Redesigning a minibinder for a Burkholderiales response regulator

The starting design is a 65-residue minibinder that lays its strands and a long loop against helices of the target, a response regulator from Burkholderiales. All structures and outcomes here are computed, and none is measured.

Target sequence: MISSILVVDDSKSSRKINLAMVRELTGENVTCLEADSGEVALDILGSQRVDVVLLDLTMPGISGFDVLAQMRSKHLHGRVIVVSADIQRLAKERVASLGATGFIEKPIKIEALRAMLTQLGAIHE

Starting design: PRIVEIKRIRIPDDDDGDVYVYRIRYETDDGGRYRYGEAYFAASPDDAGEESVAAKAEEILAAVQ

Folding the sequences together gives this model.
């Protein structure tokens, strides 16, 4: 059962848009968490169970690639949906090799997010 | 394309008070077939005036074409 989703993005406007989409799709059944950096994201992931992570790749300092790599090396819980403006095949292959469950192109369209969350069992269609 | 609906979504923020995200639903005419679309944008409370939101919505619709 999916009960928590963490939204990670260093851009406040993007992060709040992503939060709004997640809340519209999941309602009050899922707790929404947010992080404005990879460092904050890793602190949350290390301190509590998070079922799904909506993870932006391009952040200053610790990138989304770094977050994925550290989640894998530290065996942190959470299925990762990567969000990126860069949809090149190499970027998609890299995140998959690091253990990402899915990939969504920016700007996030709500129907793509709906499909991914439905696939993960966070919502029912 | 034309705007069908604008919905304001309030997202609490610990440091800055509420942030407003606007969902724009729009219709396009694609050769006699209507397509339904949605777009989202965020505004701070300082930038959330009705004229500012309407102008941003029209800007987004222009980009959809």
């Amino acid at each position: 059962m999916i009960s928590s989703i963490l939204v990670v993005d260093d851009s406040k406007s993007s992060r709040k848009i992503n939060l709004a989409m997640v809340r519209e799709l999941t309602g009050e059944n899922v707790t929404c968490l947010e992080a404005d950096s990879g460092e904050v994201a890793l602190d949350i992931l290390g301190s509590q169970r998070v079922d799904v992570v909506l993870l932006d790749l391009t952040m200053p300092g610790i990138s989304g690639f770094d977050v994925l790599a550290q989640m894998r090396s530290k065996h942190l819980h959470g299925r990762v949906i990567v969000v990126s403006a860069d949809i090149q095949r190499l970027a998609k292959e890299r995140v998959a090799s690091l253990g990402a469950t899915g990939f969504i192109e920016k700007p996030i369209k709500i129907e793509a997010l709906r499909a991914m969350l439905t696939q993960l069992g966070a919502i029912h269609e | 394309p034309r705007i069908v609906e604008i919905k304001r979504i309030r997202i609490p923020d610990d440091d800055d008070g509420d942030v407003y995200v606007y969902r724009i639903r729009y219709e396009t005419d694609d050769g006699g077939r209507y397509r339904y679309g949605e777009a989202y944008f965020a505004a701070s409370p300082d930038d959330a005036g009705e004229e500012s939101v309407a102008a941003k919505a029209e800007e987004i619709l222009a980009a959809v074409q």

The binder's I9, I11, V19, V21, Y40 and A42 cover a largely hydrophobic patch around the target's I17, L19, A20, M21 and I110 and the stem of its K16. At the rim, binder K7 and R23 form salt bridges with target E24, while binder D13 pairs with target K12 and K16, and binder D16 with target K12. Binder D13 also lies near a like charge, target E34, as does binder E38 near target E111.

1. What does R10→P do? The binder's loop residue R10 only grazes target R23. The variant outperforms the starting design in silico and becomes the running best. The proline has no lasting contact, but binder P12 now rests on target R23, and binder D18 packs against target K12 and forms a salt bridge with it. Binder K7 loses its bridge to target E24, and D13 loses its bridge to target K12 and its packing on K16. Proline probably acts by reshaping the loop.

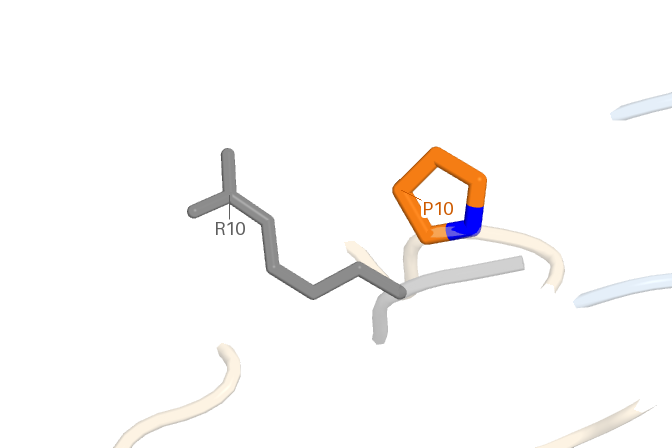
R10→P is shown with no target residue near enough to draw; in the close-ups, old side chains are gray, new ones orange and target residues blue. In every panel, a dashed line is a polar contact in that particular model; the text follows the consensus of the predictions, so the two can differ.

2. How does I9→V + I11→Y + Y40→R fare? Binder I9 lies against target A20 and E24, and I11 against target K16, while Y40 covers target M21 and I110 and hydrogen-bonds to E24. This combination underperforms the running best by a wide margin, and no reliable bound arrangement emerges. Putting a charge on the hydrophobic patch may be costly, though the three swaps cannot be separated.

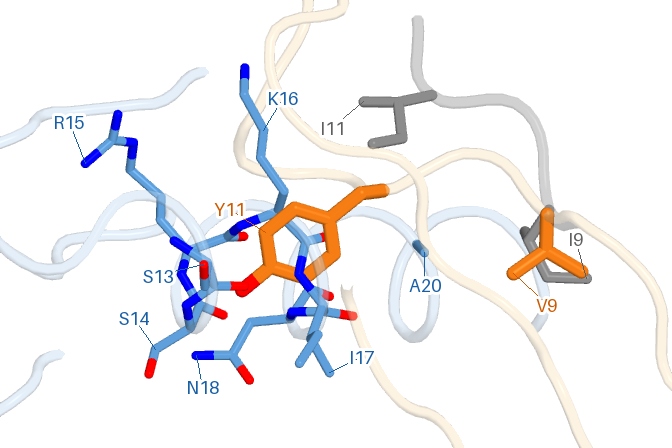
I11→Y and I9→V are laid onto the earlier design's pose, near target K16, I17 and A20.

3. What comes of I9→E + D13→Q + F41→M? Binder I9 touches target A20 and E24, D13 now has no stable partner, and F41 just brushes target I17. In silico the variant falls far behind, and its placement is uncertain. A glutamate beside target E24 could be repelled, but the other swaps may share the blame.

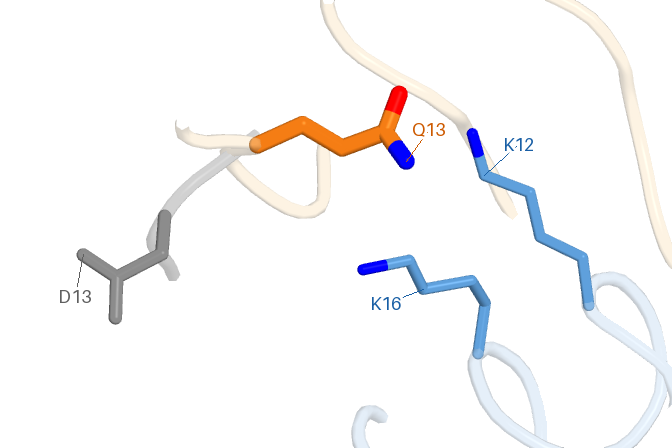
D13→Q is overlaid on the earlier design's pose, with target K12 and K16.

4. What happens with I11→V + D13→N + R33→H? Binder I11 leans on target K16, while D13 and R33 make no persistent contact. The variant outperforms the running best, and all three swaps carry forward. V11 keeps the contact with target K16, and N13 hydrogen-bonds to target E34. Binder P12 extends onto target L19 and C32, although D18 stops packing against target K12. A neutral amide plausibly suits the target's acidic E34 better than aspartate does, and the smaller valine may let the loop settle closer, but neither effect is isolated.

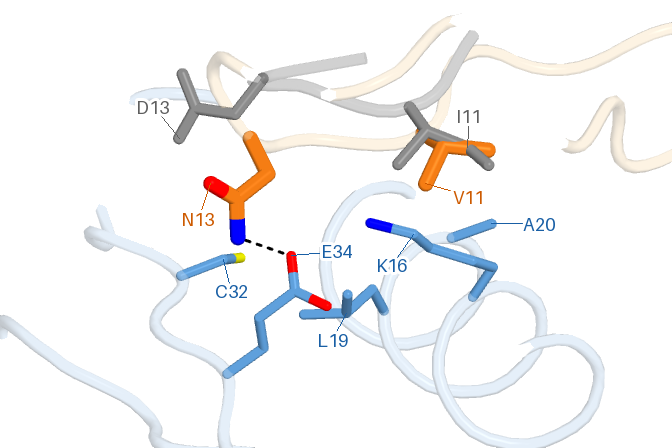
D13→N and I11→V appear with target K16, L19, A20, C32 and E34.

5. What is the effect of V19→I? Binder V19 sits against target K12 and K16. The computed result is about level with the running best, so the swap is not kept. Isoleucine meets the same lysines, and its extra carbon apparently adds little.

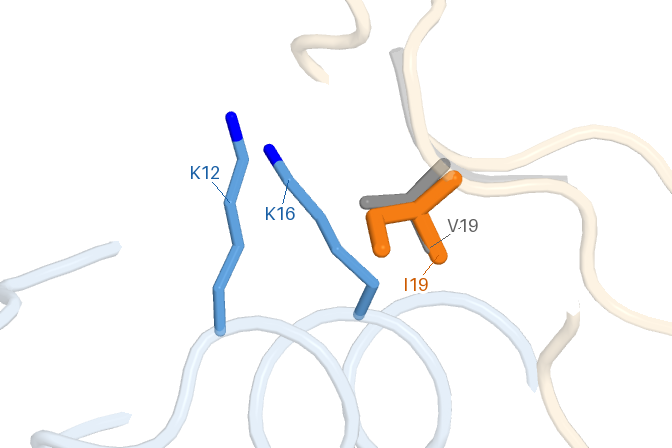
V19→I is shown beside target K12 and K16.

6. Where does I9→V + R23→E + A42→P lead? Binder I9 contacts target A20 and E24, binder R23 forms a salt bridge with that same E24, and A42 nestles against target S13 and I17. The design underperforms heavily, with no dependable pose. Reversing the charge could turn attraction into repulsion, and proline could distort the strand by removing a backbone hydrogen-bond donor.

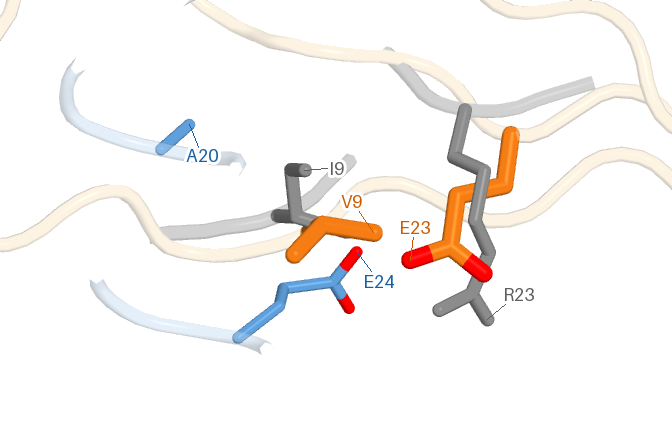
I9→V and R23→E are placed on the earlier design's pose, next to target A20 and E24.

7. How does P12→R + V19→A + A42→E turn out? Binder P12 fits against target L19, R23 and C32, V19 against target K12 and K16, and A42 against target S13 and I17. A large drop follows in silico, and the binder cannot be placed with confidence. Arginine may be repelled by target R23, alanine offers less packing surface, and glutamate may crowd a tight spot. Any of these could contribute.

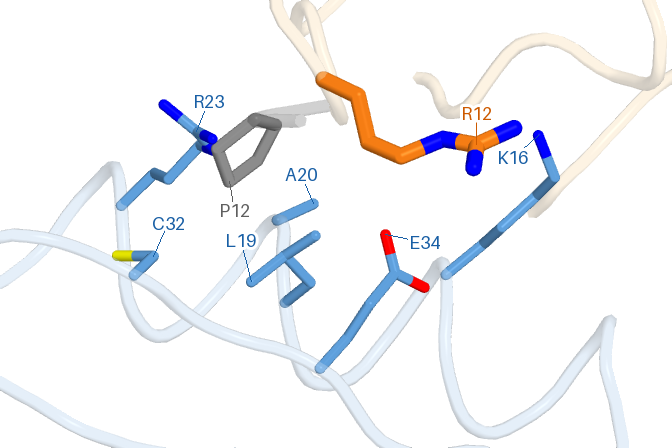
P12→R is drawn among target K16, L19, A20, R23, C32 and E34.

8. What does Y36→E change? Y36, on the binder's third strand, has no regular contact with the target. The variant roughly ties with the running best, which stays in place. Glutamate finds no partner either, which probably explains the indifference.

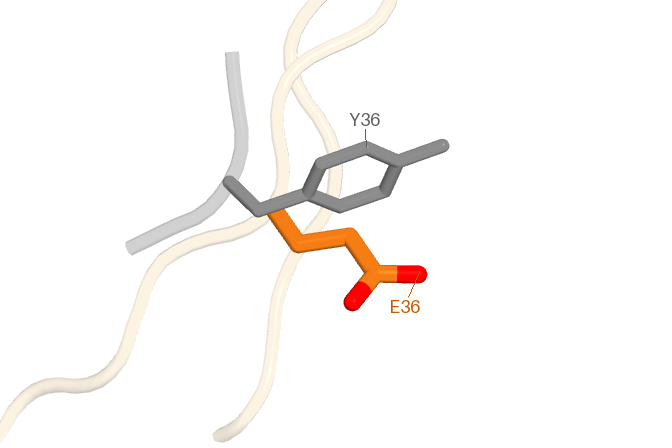
Y36→E is shown with no target residue close enough to draw.

9. What follows from P10→S + F41→P + A42→E? Binder P10 and F41 lightly touch target A20 and I17 respectively, and A42 sits on target S13 and I17. The trio underperforms severely and yields no trustworthy complex. Serine may loosen the loop, and proline may disrupt the strand. A42→E was also part of trial 7, which casts suspicion on a large charged residue here without proving the case.

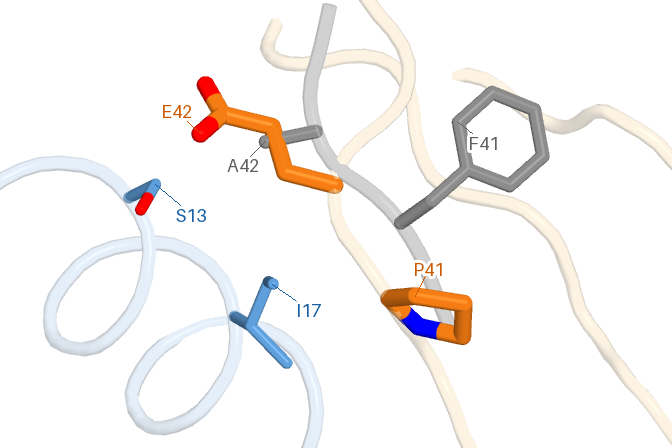
A42→E and F41→P appear with target S13 and I17.

10. How does V19→I + Y36→E + E38→Y compare? Binder V19 contacts target K12 and K16, Y36 has no steady partner, and E38 rests on target I110, close to the negative E111. Together the swaps outperform the running best in silico, and all are kept. I19 retains the lysine contacts, E36 remains free, and Y38 lies on target I110 without the charge conflict. Since the first two swaps were each neutral alone, E38→Y is the likeliest source of the gain, perhaps because an uncharged ring suits a hydrophobic spot beside an acid.

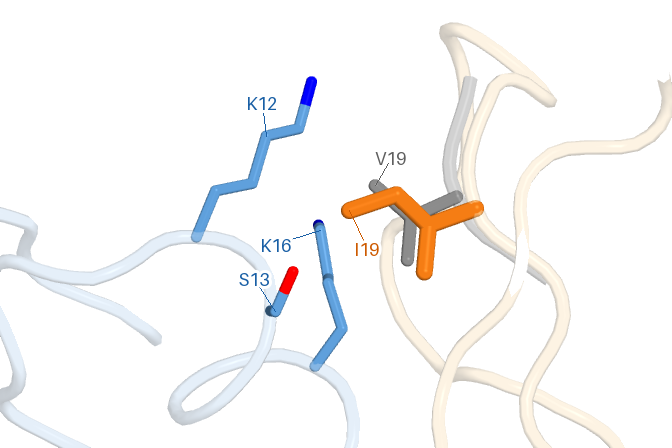
V19→I is shown with target K12, S13 and K16.

11. What does Y40→L bring? Binder Y40 lies across target M21 and I110 and hydrogen-bonds to E24. Leucine underperforms the running best and is dropped. It packs against target I17 and M21, but both the I110 contact and the hydrogen bond are gone. The position seems to need tyrosine's reach and hydroxyl as well as its hydrophobicity.

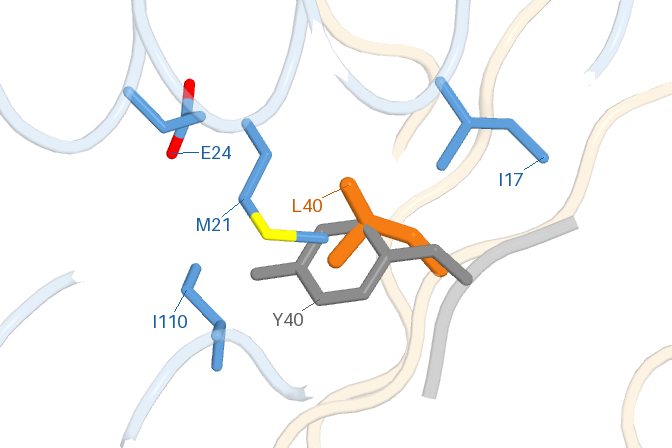
Y40→L is drawn with target I17, M21, E24 and I110.

12. How does the design respond to N13→Y? Binder N13 hydrogen-bonds to target E34 and the backbone of target C32, and its own backbone bonds to target K16. In silico, the swap underperforms. Tyrosine keeps the bonds to K16 and C32 and adds packing on C32, but the E34 bond disappears, and binder Y38 comes off target I110. The extra bulk probably fails to repay the lost polar contact and may shift the binder.

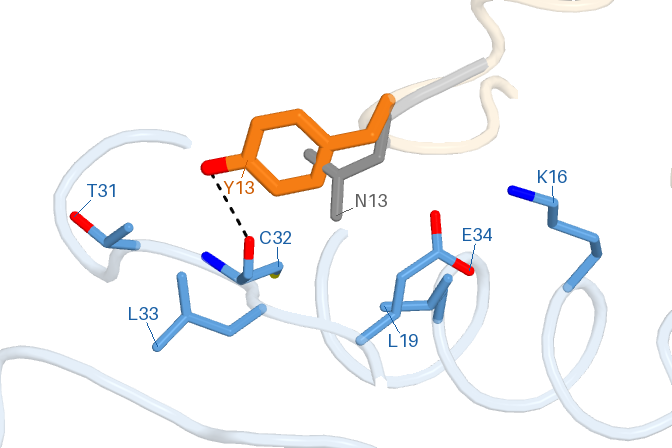
N13→Y appears near target K16, L19, C32 and E34.

13. What results from I9→R + D15→P + A39→Q? Binder I9 rests against target A20 and E24, whereas D15 and A39 have no lasting contacts. The variant underperforms by a large margin, leaving no credible pose to inspect. Proline might force an unsuitable loop shape, but this trial alone cannot say which swap is responsible.

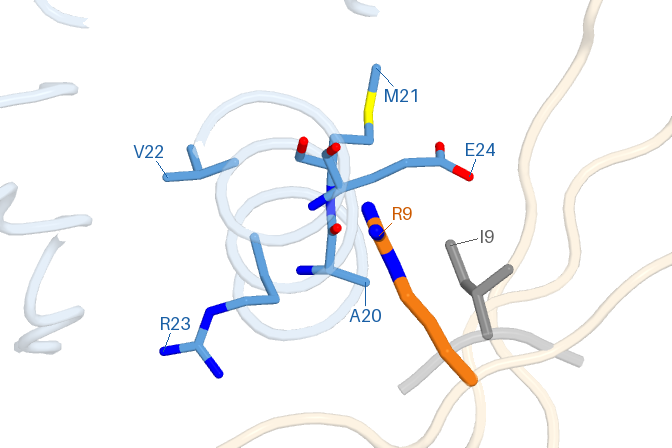
I9→R is superimposed on the earlier design's pose, near target A20, M21, R23 and E24.

14. What about R23→P? Binder R23, in the second strand, lies against target E24 and forms a salt bridge with it. This single swap drops far below the running best in silico, and the bound arrangement becomes uncertain. Proline removes the positive charge and fits poorly in a strand, so both the interface and the fold may suffer.

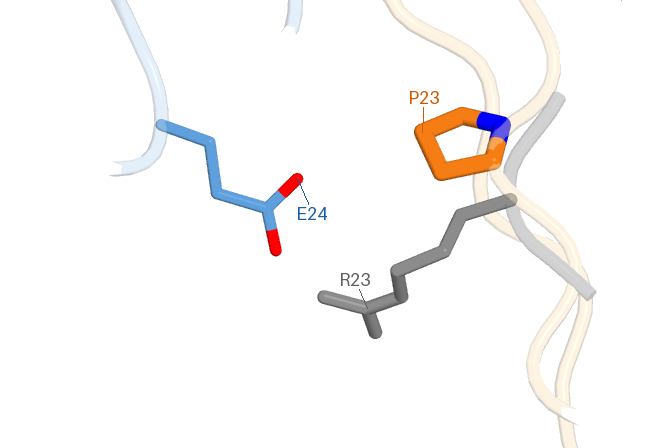
The binder's R23→P is shown beside target E24.

15. How does I9→R + Y22→F + S52→A perform? Binder I9 touches target A20 and E24, while Y22 and S52 make no sustained contact. The combination outperforms the running best and replaces it. R9 trades the packing for a salt bridge with target E24, and F22 and A52 stay off the interface. The bridge is a plausible cause, although the other swaps could help the fold. Arginine is evidently tolerated here, which points to its companions in trial 13.

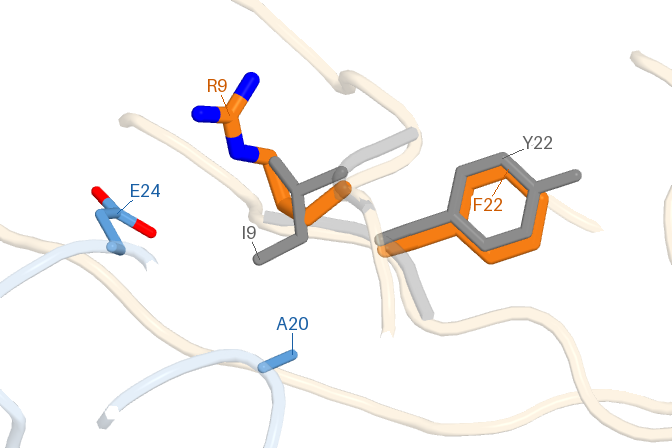
I9→R and Y22→F are drawn with target A20 and E24.

16. What happens with A39→Q + A48→S + G49→S? None of these binder residues consistently meets the target. The computed outcome is essentially unchanged, and the swaps are not kept. The new side chains gain no contacts. With A39→Q also tolerated, D15→P becomes the main suspect in trial 13.

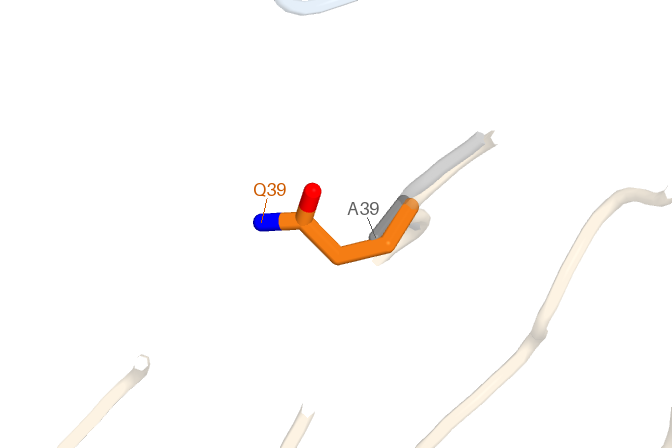
A39→Q is shown with no target residue within drawing range.

17. What does N13→W + R23→L + F41→S do? Binder N13 hydrogen-bonds with target K16, C32 and E34, binder R23 pairs with target E24, and F41 skims target I17. In silico the variant greatly underperforms the running best and has no convincing placement. Losing both the compact amide and the salt bridge is a likely reason, consistent with trials 12 and 14, though serine could also weaken the strand.

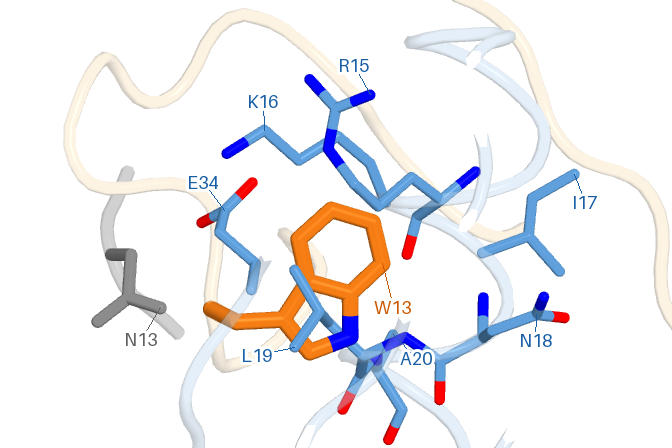
N13→W is laid onto the earlier design's pose, near target K16, L19 and E34.

The overall best is the design from trial 15, carrying I9→R + R10→P + I11→V + D13→N + V19→I + Y22→F + R33→H + Y36→E + E38→Y + S52→A. It far outperforms the starting design in silico, and its interface is predicted with confidence.

Final design: PRIVEIKRRPVPNDDDGDIYVFRIRYETDDGGHYREGYAYFAASPDDAGEEAVAAKAEEILAAVQ

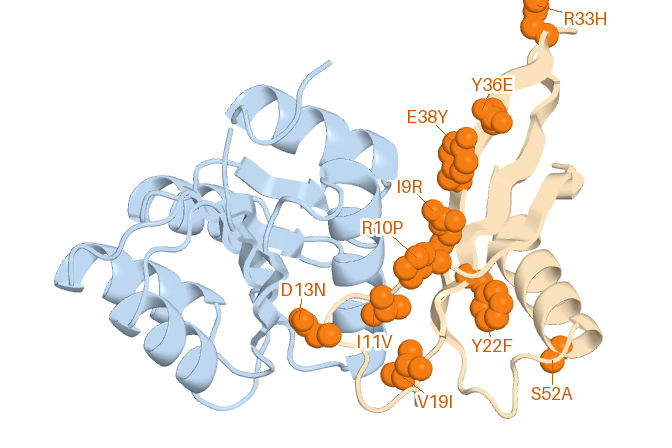
The whole final complex shows the target in pale blue and the binder in pale orange, with side chains that differ from the start as orange spheres.

The predictions favor a binder that covers the target's helical patch with uncharged side chains: V21 over target K16, I17 and A20, a small A42 against target S13 and I17, and Y38 on target I110. At binder position 40 they prefer tyrosine, which spans target I17, M21 and I110 while hydrogen-bonding to E24. Around this center they favor complementary charges, with binder R9 and R23 facing target E24, and binder D16 and D18 facing target K12.

In the binder's loop, the favored pattern is proline at 10, probably for shape, P12 against target L19, R23 and C32, aliphatic residues at 11 and 19 along target K16, and a compact N13 bonding to target C32 and E34. The predictions argue against leucine at binder position 40, bulky rings at 13 and proline at 23. Less directly, because the evidence comes from combined swaps, they also discourage proline at 15, 41 or 42 and acidic side chains at 9, 13, 23, 38 or 42.